Mutating an antibody Fv against a Rachicladosporium IF5A domain protein

The target is the translation elongation factor IF5A C-terminal domain-containing protein from Rachicladosporium.

Target sequence: MADEAQPVDRKRELQLSTLKDDGTLVLLNPDGSTYDDLKLPDNDTGKRIKKLYDLGHIFNVVVQTDDNGKDEVVDVVGTS

Starting antibody Fv: VH: QVQLQESGAEVMKPGASVKISCKATGYISEGDLMEWVKQRPGHGLEWIGEILLYFQAKYYNEKFKGKATFTADTSSNTAYMQLSSLTSEDSAVYYCARSPGDTTYWGQGTTLTVSS VL: DIELTQSPATLSVTPGDSVSLSCRASQSVSNDLHWYQQKSHESPRLLIKYATNLMSGIPSRFSGSGSGTDFTLSINSVETEDFGMYFCQQSDDNRNTFGGGTKLEIK

Modelled complex:
């Protein structure tokens, strides 16, 4: 049985355009379209996202896709 | 072994300023933050504030605004806290801490003694 | 300001006893409540994050429960290395506060 796949390869960095009042993250795909299916997570990462957004920083949100194809927010990183 | 190394103990006179360093070793993600905590005997623990190291985004406990100033040098993964206008109330052990993922790391503590 | 009241201030127990430490918040902090241990002359160590999440490397005899305003740290069968101070911390809304602590000491 093959069981060596790691989900790290399924990470992508999307710029945060807007954090809506209801917690919706409006993320920008590389082609400029929006991805707004995700909510601000209720954990340390979510707190960091809100802090950076409230201060007006420009940054990327790291989105990880699990084995079932479900996306979750896992980190913040700078734009390069 | 040591994930957070703080600078050594300080003995200072009232009215002076001091800068305490906290160097992180190992992998540091851009989303990591460093917290600062004060501990006086008989007064427990007080949260001073935090800095997101890469972004240099800073948050202070209101009690410590004007007393503490955070900076960071991301090339050396070092956070700094400056304490100004020292009084005897500033005599304490000062810790830095970071909590990546489901682990946490604390510095060894920096003892500050302010005496005339 | 959110005040955290820990009780009792001191617990005197024999190794092997099971204990519960209380932390009460002056207003709801949801599950943003964390537990620390501090042994004499050591830095604090995070035991429990977000009320119930046991940190990596912490013995399973430690557990946390509660939400809102009432939180409990339980130690099942205290070991000699467990003696020291225990603090709760809340991190809701960018304003972190610590409780005054409970001292766990040998009887």
């Amino acid at each position: 049985m093959a069981d060596e796949a790691q989900p790290v390869d399924r990470k992508r960095e999307l710029q945060l355009s807007t954090l809506k009042d209801d917690g919706t993250l409006v993320l920008l795909n590389p082609d400029g379209s929006t991805y707004d299916d995700l909510k601000l997570p209720d954990n340390d990462t979510g707190k960091r996202i809100k802090k950076l957004y409230d201060l007006g920083h420009i940054f990327n949100v790291v989105v990880q896709t699990d084995d079932n194809g479900k996306d979750e927010v896992v980190d913040v990183v700078g734009t390069s | 072994q040591v994930q957070l190394q703080e600078s050594g103990a300080e003995v200072m006179k009232p009215g002076a300023s001091v800068k305490i360093s906290c160097k992180a070793t190992g992998y540091i993600s851009e989303g990591d933050l460093m917290e600062w905590v004060k501990q006086r005997p008989g007064h427990g623990l007080e949260w001073i504030g935090e800095i997101l190291l890469y972004f240099q985004a800073k948050y202070y406990n209101e009690k410590f605004k004007g007393k503490a100033t955070f900076t960071a040098d991301t090339s050396s993964n070092t956070a700094y806290m400056q304490l100004s206008s020292l009084t005897s109330e500033d005599s304490a052990v000062y810790y830095c801490a970071r909590s990546p993922g489901d682990t946490t790391y604390w510095g060894q503590g920096t003892t500050l003694t302010v005496s005339s | 300001d959110i005040e955290l009241t820990q009780s009792p201030a001191t617990l005197s127990v024999t190794p092997g006893d099971s204990v519960s430490l209380s932390c009460r918040a002056s207003q709801s902090v949801s599950n943003d409540l964390h537990w620390y241990q501090q042994k004499s002359h050591e830095s604090p160590r995070l035991l429990i994050k977000y009320a119930t999440n046991l940190m990596s490397g912490i013995p399973s005899r430690f557990s946390g429960s509660g939400s809102g305003t009432d939180f409990t740290l339980s130690i099942n069968s205290v070991e000699t290395e467990d003696f020291g101070m225990y603090f709760c911390q809340q991190s809701d809304d960018n304003r972190n506060t610590f409780g005054g602590g409970t001292k766990l000491e040998i009887k």

All structures and binding outcomes here are computed predictions, untested by experiment.

Round 1 makes the mutations L:N31K and L:M55Q (H: and L: mark the binder's heavy and light chains, each numbered sequentially; target residues have no prefix). Neither L:Asn31 nor L:Met55 is in steady contact with the target. Predicted affinity is higher, and this design becomes the running best. The new side chains make no steady contact either, and H:Gly31 loses a backbone hydrogen bond to Val76, so the contacts do not explain the gain.

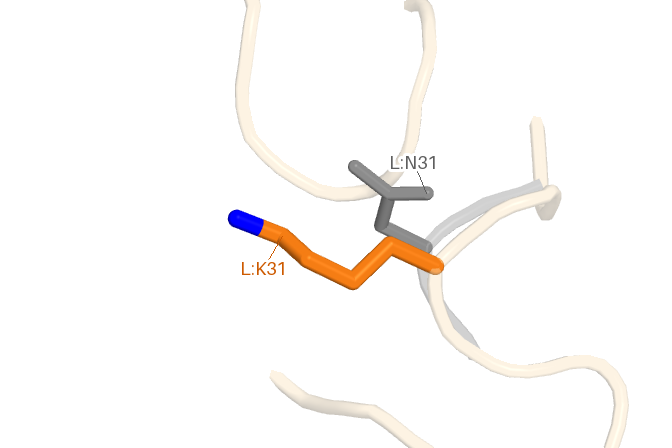
L:N31K has no target residue near enough to draw; close-ups show old side chains in gray, new ones in orange and target residues in blue. Each close-up shows one of several predicted models, with close polar atoms joined by dashes; the text follows the consensus of the predictions, so the two can differ.

Round 2 tries L:Y50P. In CDR-L2, L:Tyr50 rests against Asn43, Asp44 and Lys47 and hydrogen-bonds to the side chain and backbone of Asp44. The modelled interaction gets weaker, so tyrosine stays. Proline holds no stable contact, probably because it has neither the reach of the aromatic ring nor a hydrogen-bond donor.

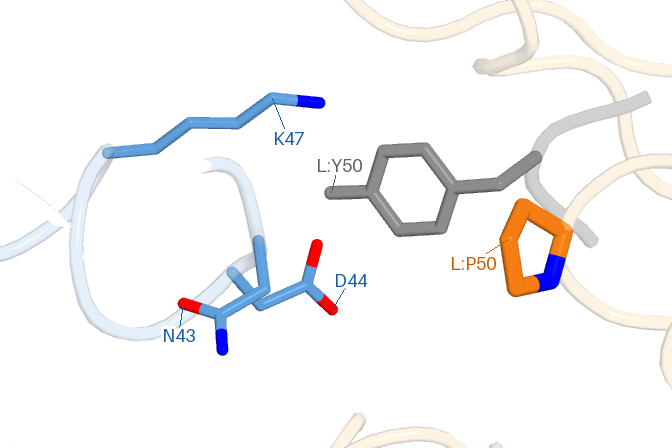
L:Y50P beside target Asn43, Asp44 and Lys47.

Round 3 pairs H:Y54Q with H:D102K. H:Tyr54 in CDR-H2 lies against Gly78, while H:Asp102 in CDR-H3 sits near the similarly charged Asp44. The pair is computed to be unfavorable and is dropped. Neither new residue engages the target steadily. Losing the ring over Gly78 may cost more than relieving the repulsion returns, though the effects cannot be separated.

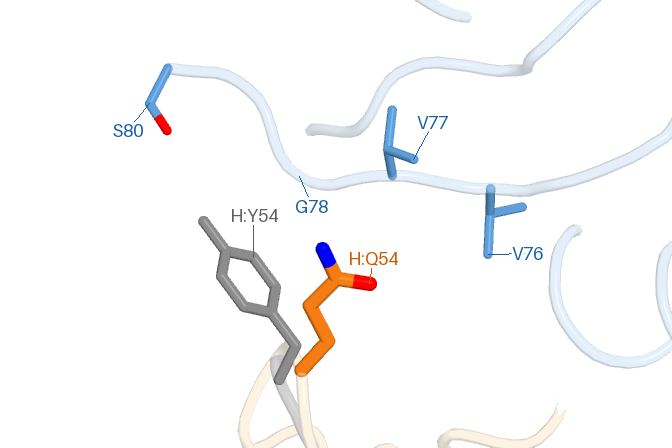
H:Y54Q with target Val76, Val77, Gly78 and Ser80.

Round 4 introduces H:L52Y and H:S99W. H:Leu52 in CDR-H2 packs against Arg48 and Leu52 on a target helix, and the backbone of H:Ser99 in CDR-H3 hydrogen-bonds to Arg48. Predicted affinity is lower, and the running best stands. H:Trp99 keeps that bond, while H:Tyr52 adds contact with Lys51 and a hydrogen bond to the Arg48 backbone. Nearby, H:Ser29 and H:Phe55 gain contacts, but H:Glu30 comes off Val77. The larger rings may disturb the fit despite the added contacts.

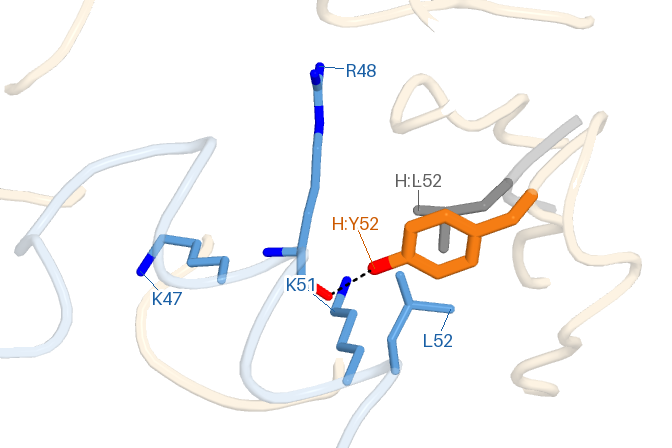
H:L52Y with target Lys47, Arg48, Lys51 and Leu52.

Round 5 changes the same leucine, against Arg48 and Leu52, through H:L52I alone. This variant is expected to be a stronger binder and takes over as the running best. Isoleucine touches the same residues, so any explanation is tentative: branching closer to the backbone may give a snugger fit at the same size.

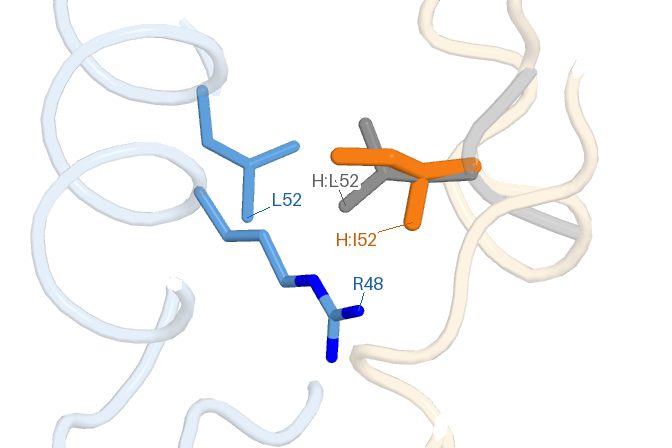
H:L52I next to target Arg48 and Leu52.

Round 6 combines H:S29N and L:S91K. H:Ser29 in CDR-H1 only grazes Asp75, and L:Ser91 in CDR-L3 hydrogen-bonds to Lys47 through its backbone. The modelled interaction gets much weaker, and neither mutation is kept. The contacts are essentially unchanged and do not account for the drop. A new positive charge beside Lys47 is a plausible cause, but the asparagine could also contribute.

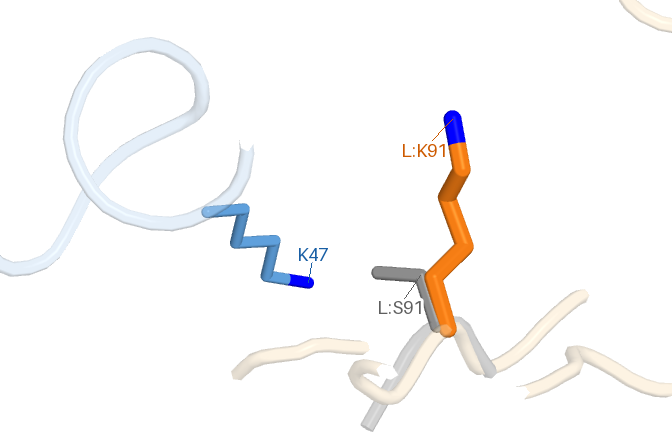
L:S91K beside target Lys47.

Round 7 replaces two tyrosines through H:Y59D and L:Y50K. H:Tyr59 in CDR-H2 lies on Lys51 and Leu55 and hydrogen-bonds to the Lys51 backbone; L:Tyr50 contacts Asn43 and Lys47 and bonds to Asp44. Predicted affinity falls, so both tyrosines remain. H:Asp59 forms a salt bridge with Lys51, and L:Lys50 forms one with Asp42, but their predecessors' contacts with Leu55 and Asp44 disappear, and H:Ile52 leaves Arg48. Exposed charge pairs compete with water and may be poor compensation for aromatic packing.

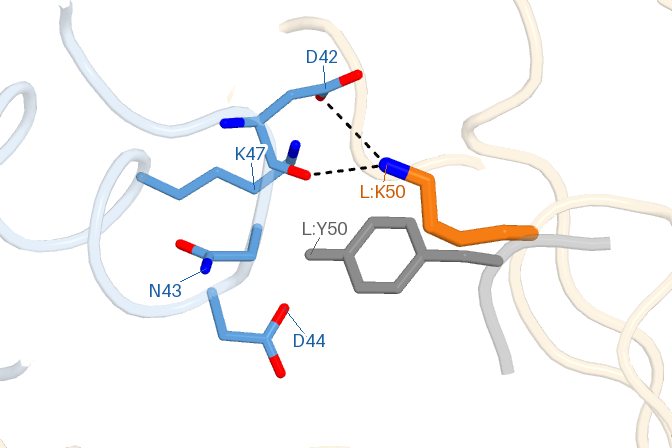
L:Y50K with target Asp42, Asn43, Asp44 and Lys47.

Round 8 brings H:S29N, H:A57S and L:D32E together. H:Ser29 brushes Asp75, H:Ala57 in CDR-H2 touches His57, and L:Asp32 in CDR-L1 forms a salt bridge with Lys47 while lying near Asp42. The set is computed to be strongly unfavorable and is discarded. No reliable bound arrangement emerges, so there are no new contacts to interpret. H:S29N is shared with round 6, which makes it a suspect without isolating it.

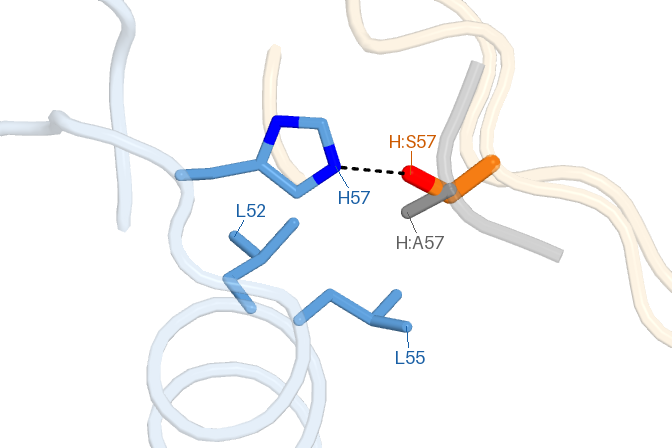
H:A57S with target Leu52, Leu55 and His57.

Round 9 tests H:S29H, H:G31F and H:E50Y. H:Ser29 is at the fringe of Asp75, the backbone of H:Gly31 in CDR-H1 hydrogen-bonds to Arg48, and H:Glu50 in CDR-H2 makes a salt bridge with Lys51. The result is expected to be a much weaker binder and is set aside. The binder shifts on the target: H:His29 meets Arg48 and bonds to Asp75, H:Phe31 reaches Leu52, Val76 and Val77, and H:Tyr50 lies on Leu55. Gone are the salt bridge, the glycine's bond and the hold of H:Glu30 on Val77 and Gly78. The added bulk probably displaces a better arrangement.

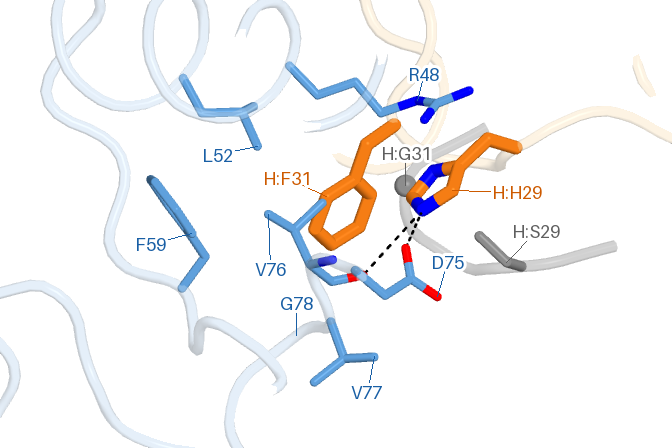
H:G31F and H:S29H with target residues including Arg48, Leu52, Asp75, Val76 and Val77.

Round 10 makes H:D32E and H:I52L. H:Asp32 in CDR-H1 forms a salt bridge with Arg48, and H:Ile52 sits against Arg48 and Leu52. The modelled interaction weakens, leaving the running best as it is. Leucine keeps the same neighbors, but H:Glu32 hardly meets Arg48. Undoing round 5 could explain the decline, and the lost salt bridge may add to it: equal charge does not ensure equal geometry.

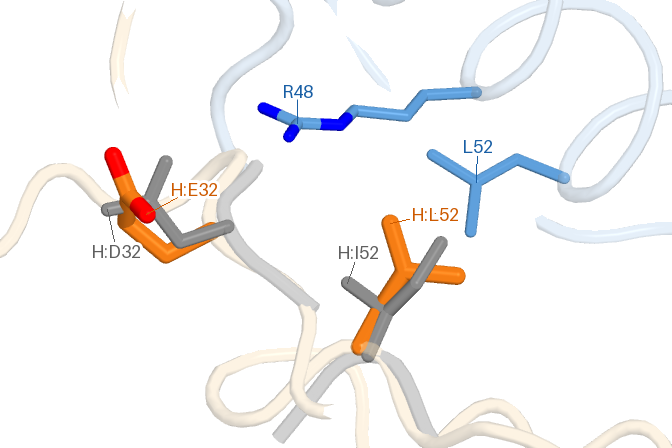
H:I52L and H:D32E with target Arg48 and Leu52.

Round 11 applies H:D32G alone to the aspartate paired with Arg48. Predicted affinity is much lower, and aspartate is retained. Glycine makes only marginal contact with Arg48, and the H:Ser99 backbone loses its bond to that arginine too. The aspartate likely both attracts Arg48 and positions it for other partners; glycine may also loosen the loop.

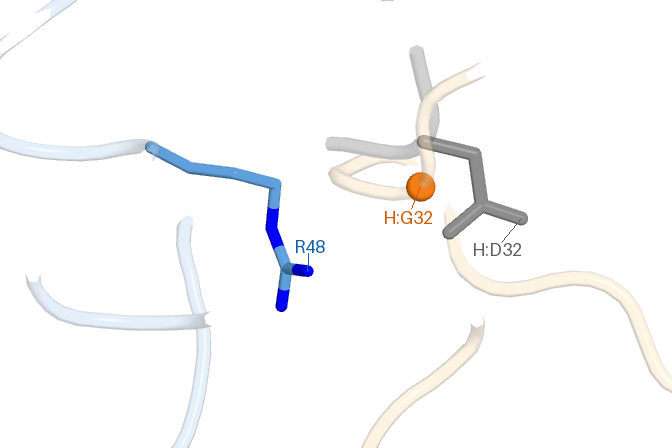
H:D32G beside target Arg48.

Round 12 alters CDR-L3 with L:D92Y and L:R95E. L:Asp92 just skims Lys47, and L:Arg95 has no consistent target partner. Predicted affinity is about the same, and the pair is not carried forward. L:Tyr92 and L:Glu95 are equally peripheral, which may be why such different chemistry is tolerated.

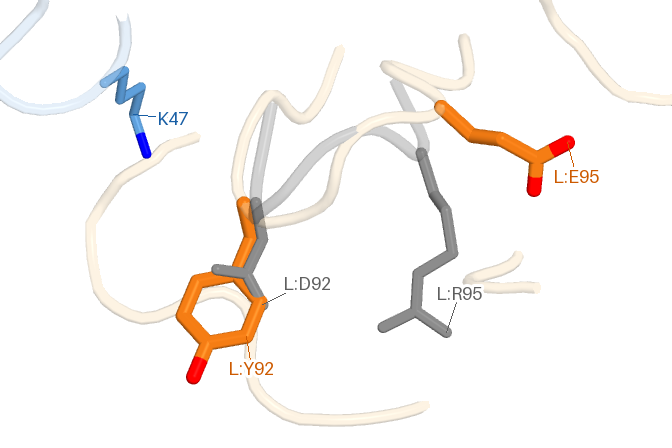
L:D92Y and L:R95E with target Lys47.

Round 13 joins H:M34A in CDR-H1 with H:D102N in CDR-H3. In the running best, neither H:Met34 nor H:Asp102 touches the target steadily. The combination is computed to be favorable, and both mutations are kept. H:Ala34 makes no steady contact, but H:Asn102 settles against Asn43 and hydrogen-bonds to the backbones of Asp44 and Thr45, while the H:Gly101 backbone gains a bond to Arg48. A neutral amide seems to suit this spot, as neither aspartate nor the lysine of round 3 forms these bonds. An indirect contribution from H:M34A remains possible.

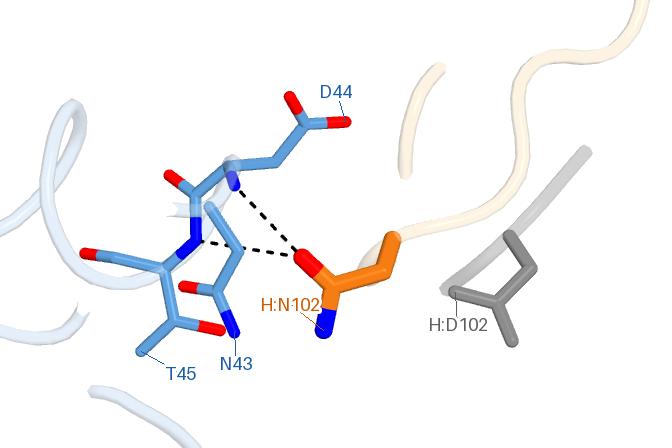
H:D102N with target Asn43, Asp44 and Thr45.

Round 14 tries H:G31Y with H:Y59K. H:Gly31 bonds to Arg48 through its backbone, and H:Tyr59 covers Lys51 and Leu55 and bonds to the Lys51 backbone. The modelled interaction becomes far weaker, so both are rejected. H:Tyr31 only brushes Arg48 and Val76, H:Lys59 finds no lasting partner, and the bonds from H:Gly101 to Arg48 and H:Asn102 to Asp44 vanish. As in round 9, a ring at heavy position 31 may crowd the site, and Lys51 may repel the new lysine.

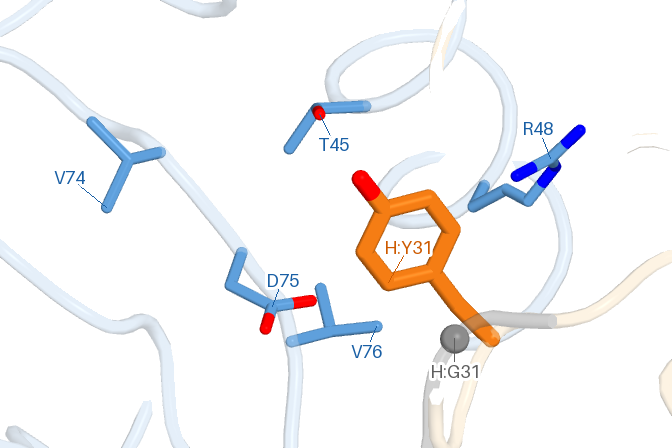
H:G31Y with target Thr45, Arg48, Val74, Asp75 and Val76.

Round 15 introduces H:L33S and L:D92Q. H:Leu33 in CDR-H1 leans on Arg48, while L:Asp92 scarcely reaches Lys47. The change is computed to be roughly neutral, and the running best stays. Both new residues make only glancing contact, but H:Ile52 and L:Asn94 now touch Lys51, and H:Asn102 gains a bond to Thr45. These gains may offset the lost leucine packing.

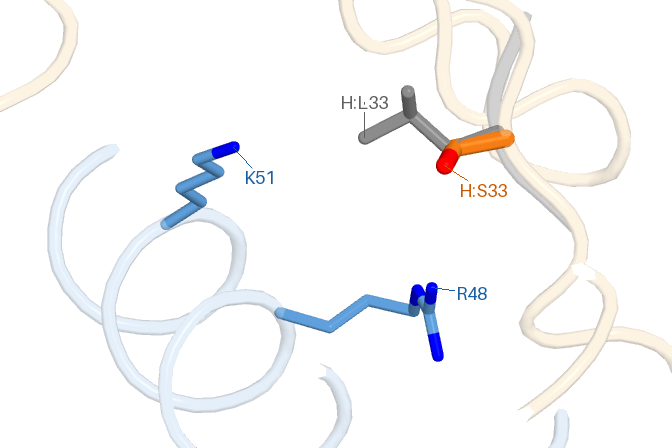
H:L33S near target Arg48 and Lys51.

Round 16 combines H:Y59F, H:S99T and L:D92Y. H:Tyr59 lies across Lys51 and Leu55 and bonds to the Lys51 backbone, the H:Ser99 backbone bonds to Arg48, and L:Asp92 grazes Lys47. Predicted affinity is higher, making this the running best. H:Phe59 keeps the packing without the hydrogen bond, suggesting that the ring matters more than the hydroxyl. H:Thr99 keeps its bond and adds contact with Asp44, while L:Tyr92 stays peripheral. H:Ile52, H:Phe55 and H:Asn102 also gain contacts. Closer packing is a reasonable explanation, though no single mutation can be credited.

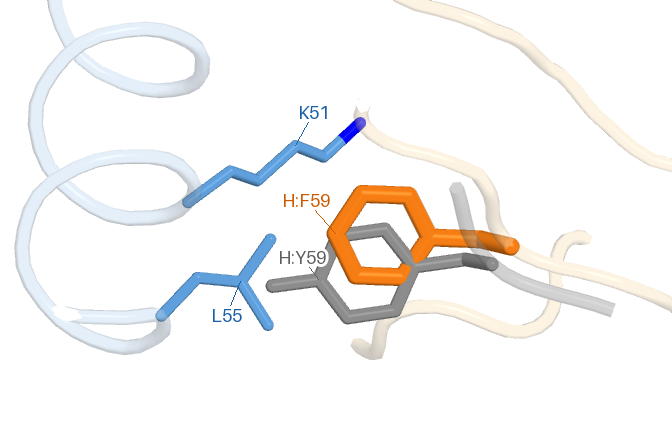
H:Y59F with target Lys51 and Leu55.

The round 16 design is the best overall and is expected to be a much stronger binder than the start, with a confidently predicted interface. It carries H:M34A, H:L52I, H:Y59F, H:S99T, H:D102N, L:N31K, L:M55Q and L:D92Y.

Final sequence: VH: QVQLQESGAEVMKPGASVKISCKATGYISEGDLAEWVKQRPGHGLEWIGEIILYFQAKFYNEKFKGKATFTADTSSNTAYMQLSSLTSEDSAVYYCARTPGNTTYWGQGTTLTVSS VL: DIELTQSPATLSVTPGDSVSLSCRASQSVSKDLHWYQQKSHESPRLLIKYATNLQSGIPSRFSGSGSGTDFTLSINSVETEDFGMYFCQQSYDNRNTFGGGTKLEIK

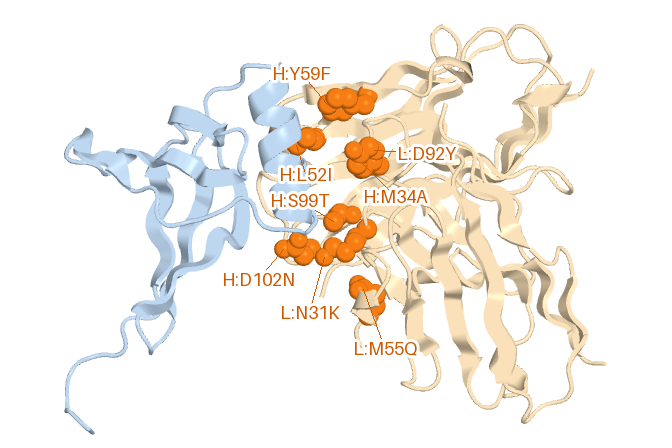
The final complex, with the target in pale blue, the binder in pale orange and side chains that differ from the start as orange spheres.

The predictions favor a binder that meets the basic residues of the target helix with well-placed acids: H:Asp32 for Arg48, L:Asp32 for Lys47 and H:Glu50 for Lys51. Only H:Asp32 is tested alone, and its removal is very costly, although its salt bridge is not among the final model's main contacts. There, Arg48 is held by the backbones of H:Gly31, H:Thr99 and H:Gly101. Around Asn43, Asp44 and Thr45, the models favor neutral hydrogen-bonding side chains, L:Tyr50 and H:Asn102, with the framework residue L:Lys49 pairing with Asp44.

For packing, they prefer isoleucine to leucine at heavy position 52, against Arg48 and Leu52. They also favor keeping aromatic rings, with H:Phe59 over Lys51 and Leu55 and H:Tyr54 over Gly78. H:Phe55, never mutated, covers the largely hydrophobic patch around Leu52, Phe59 and Val77. Light position 92 tolerates varied side chains.

The predictions argue against proline at light position 50 and glycine at heavy position 32. With less certainty, because the mutations come in groups, they also disfavor large rings at heavy position 31, asparagine at heavy position 29, lysines facing Lys47 or Lys51, and trading aromatic contacts for salt bridges.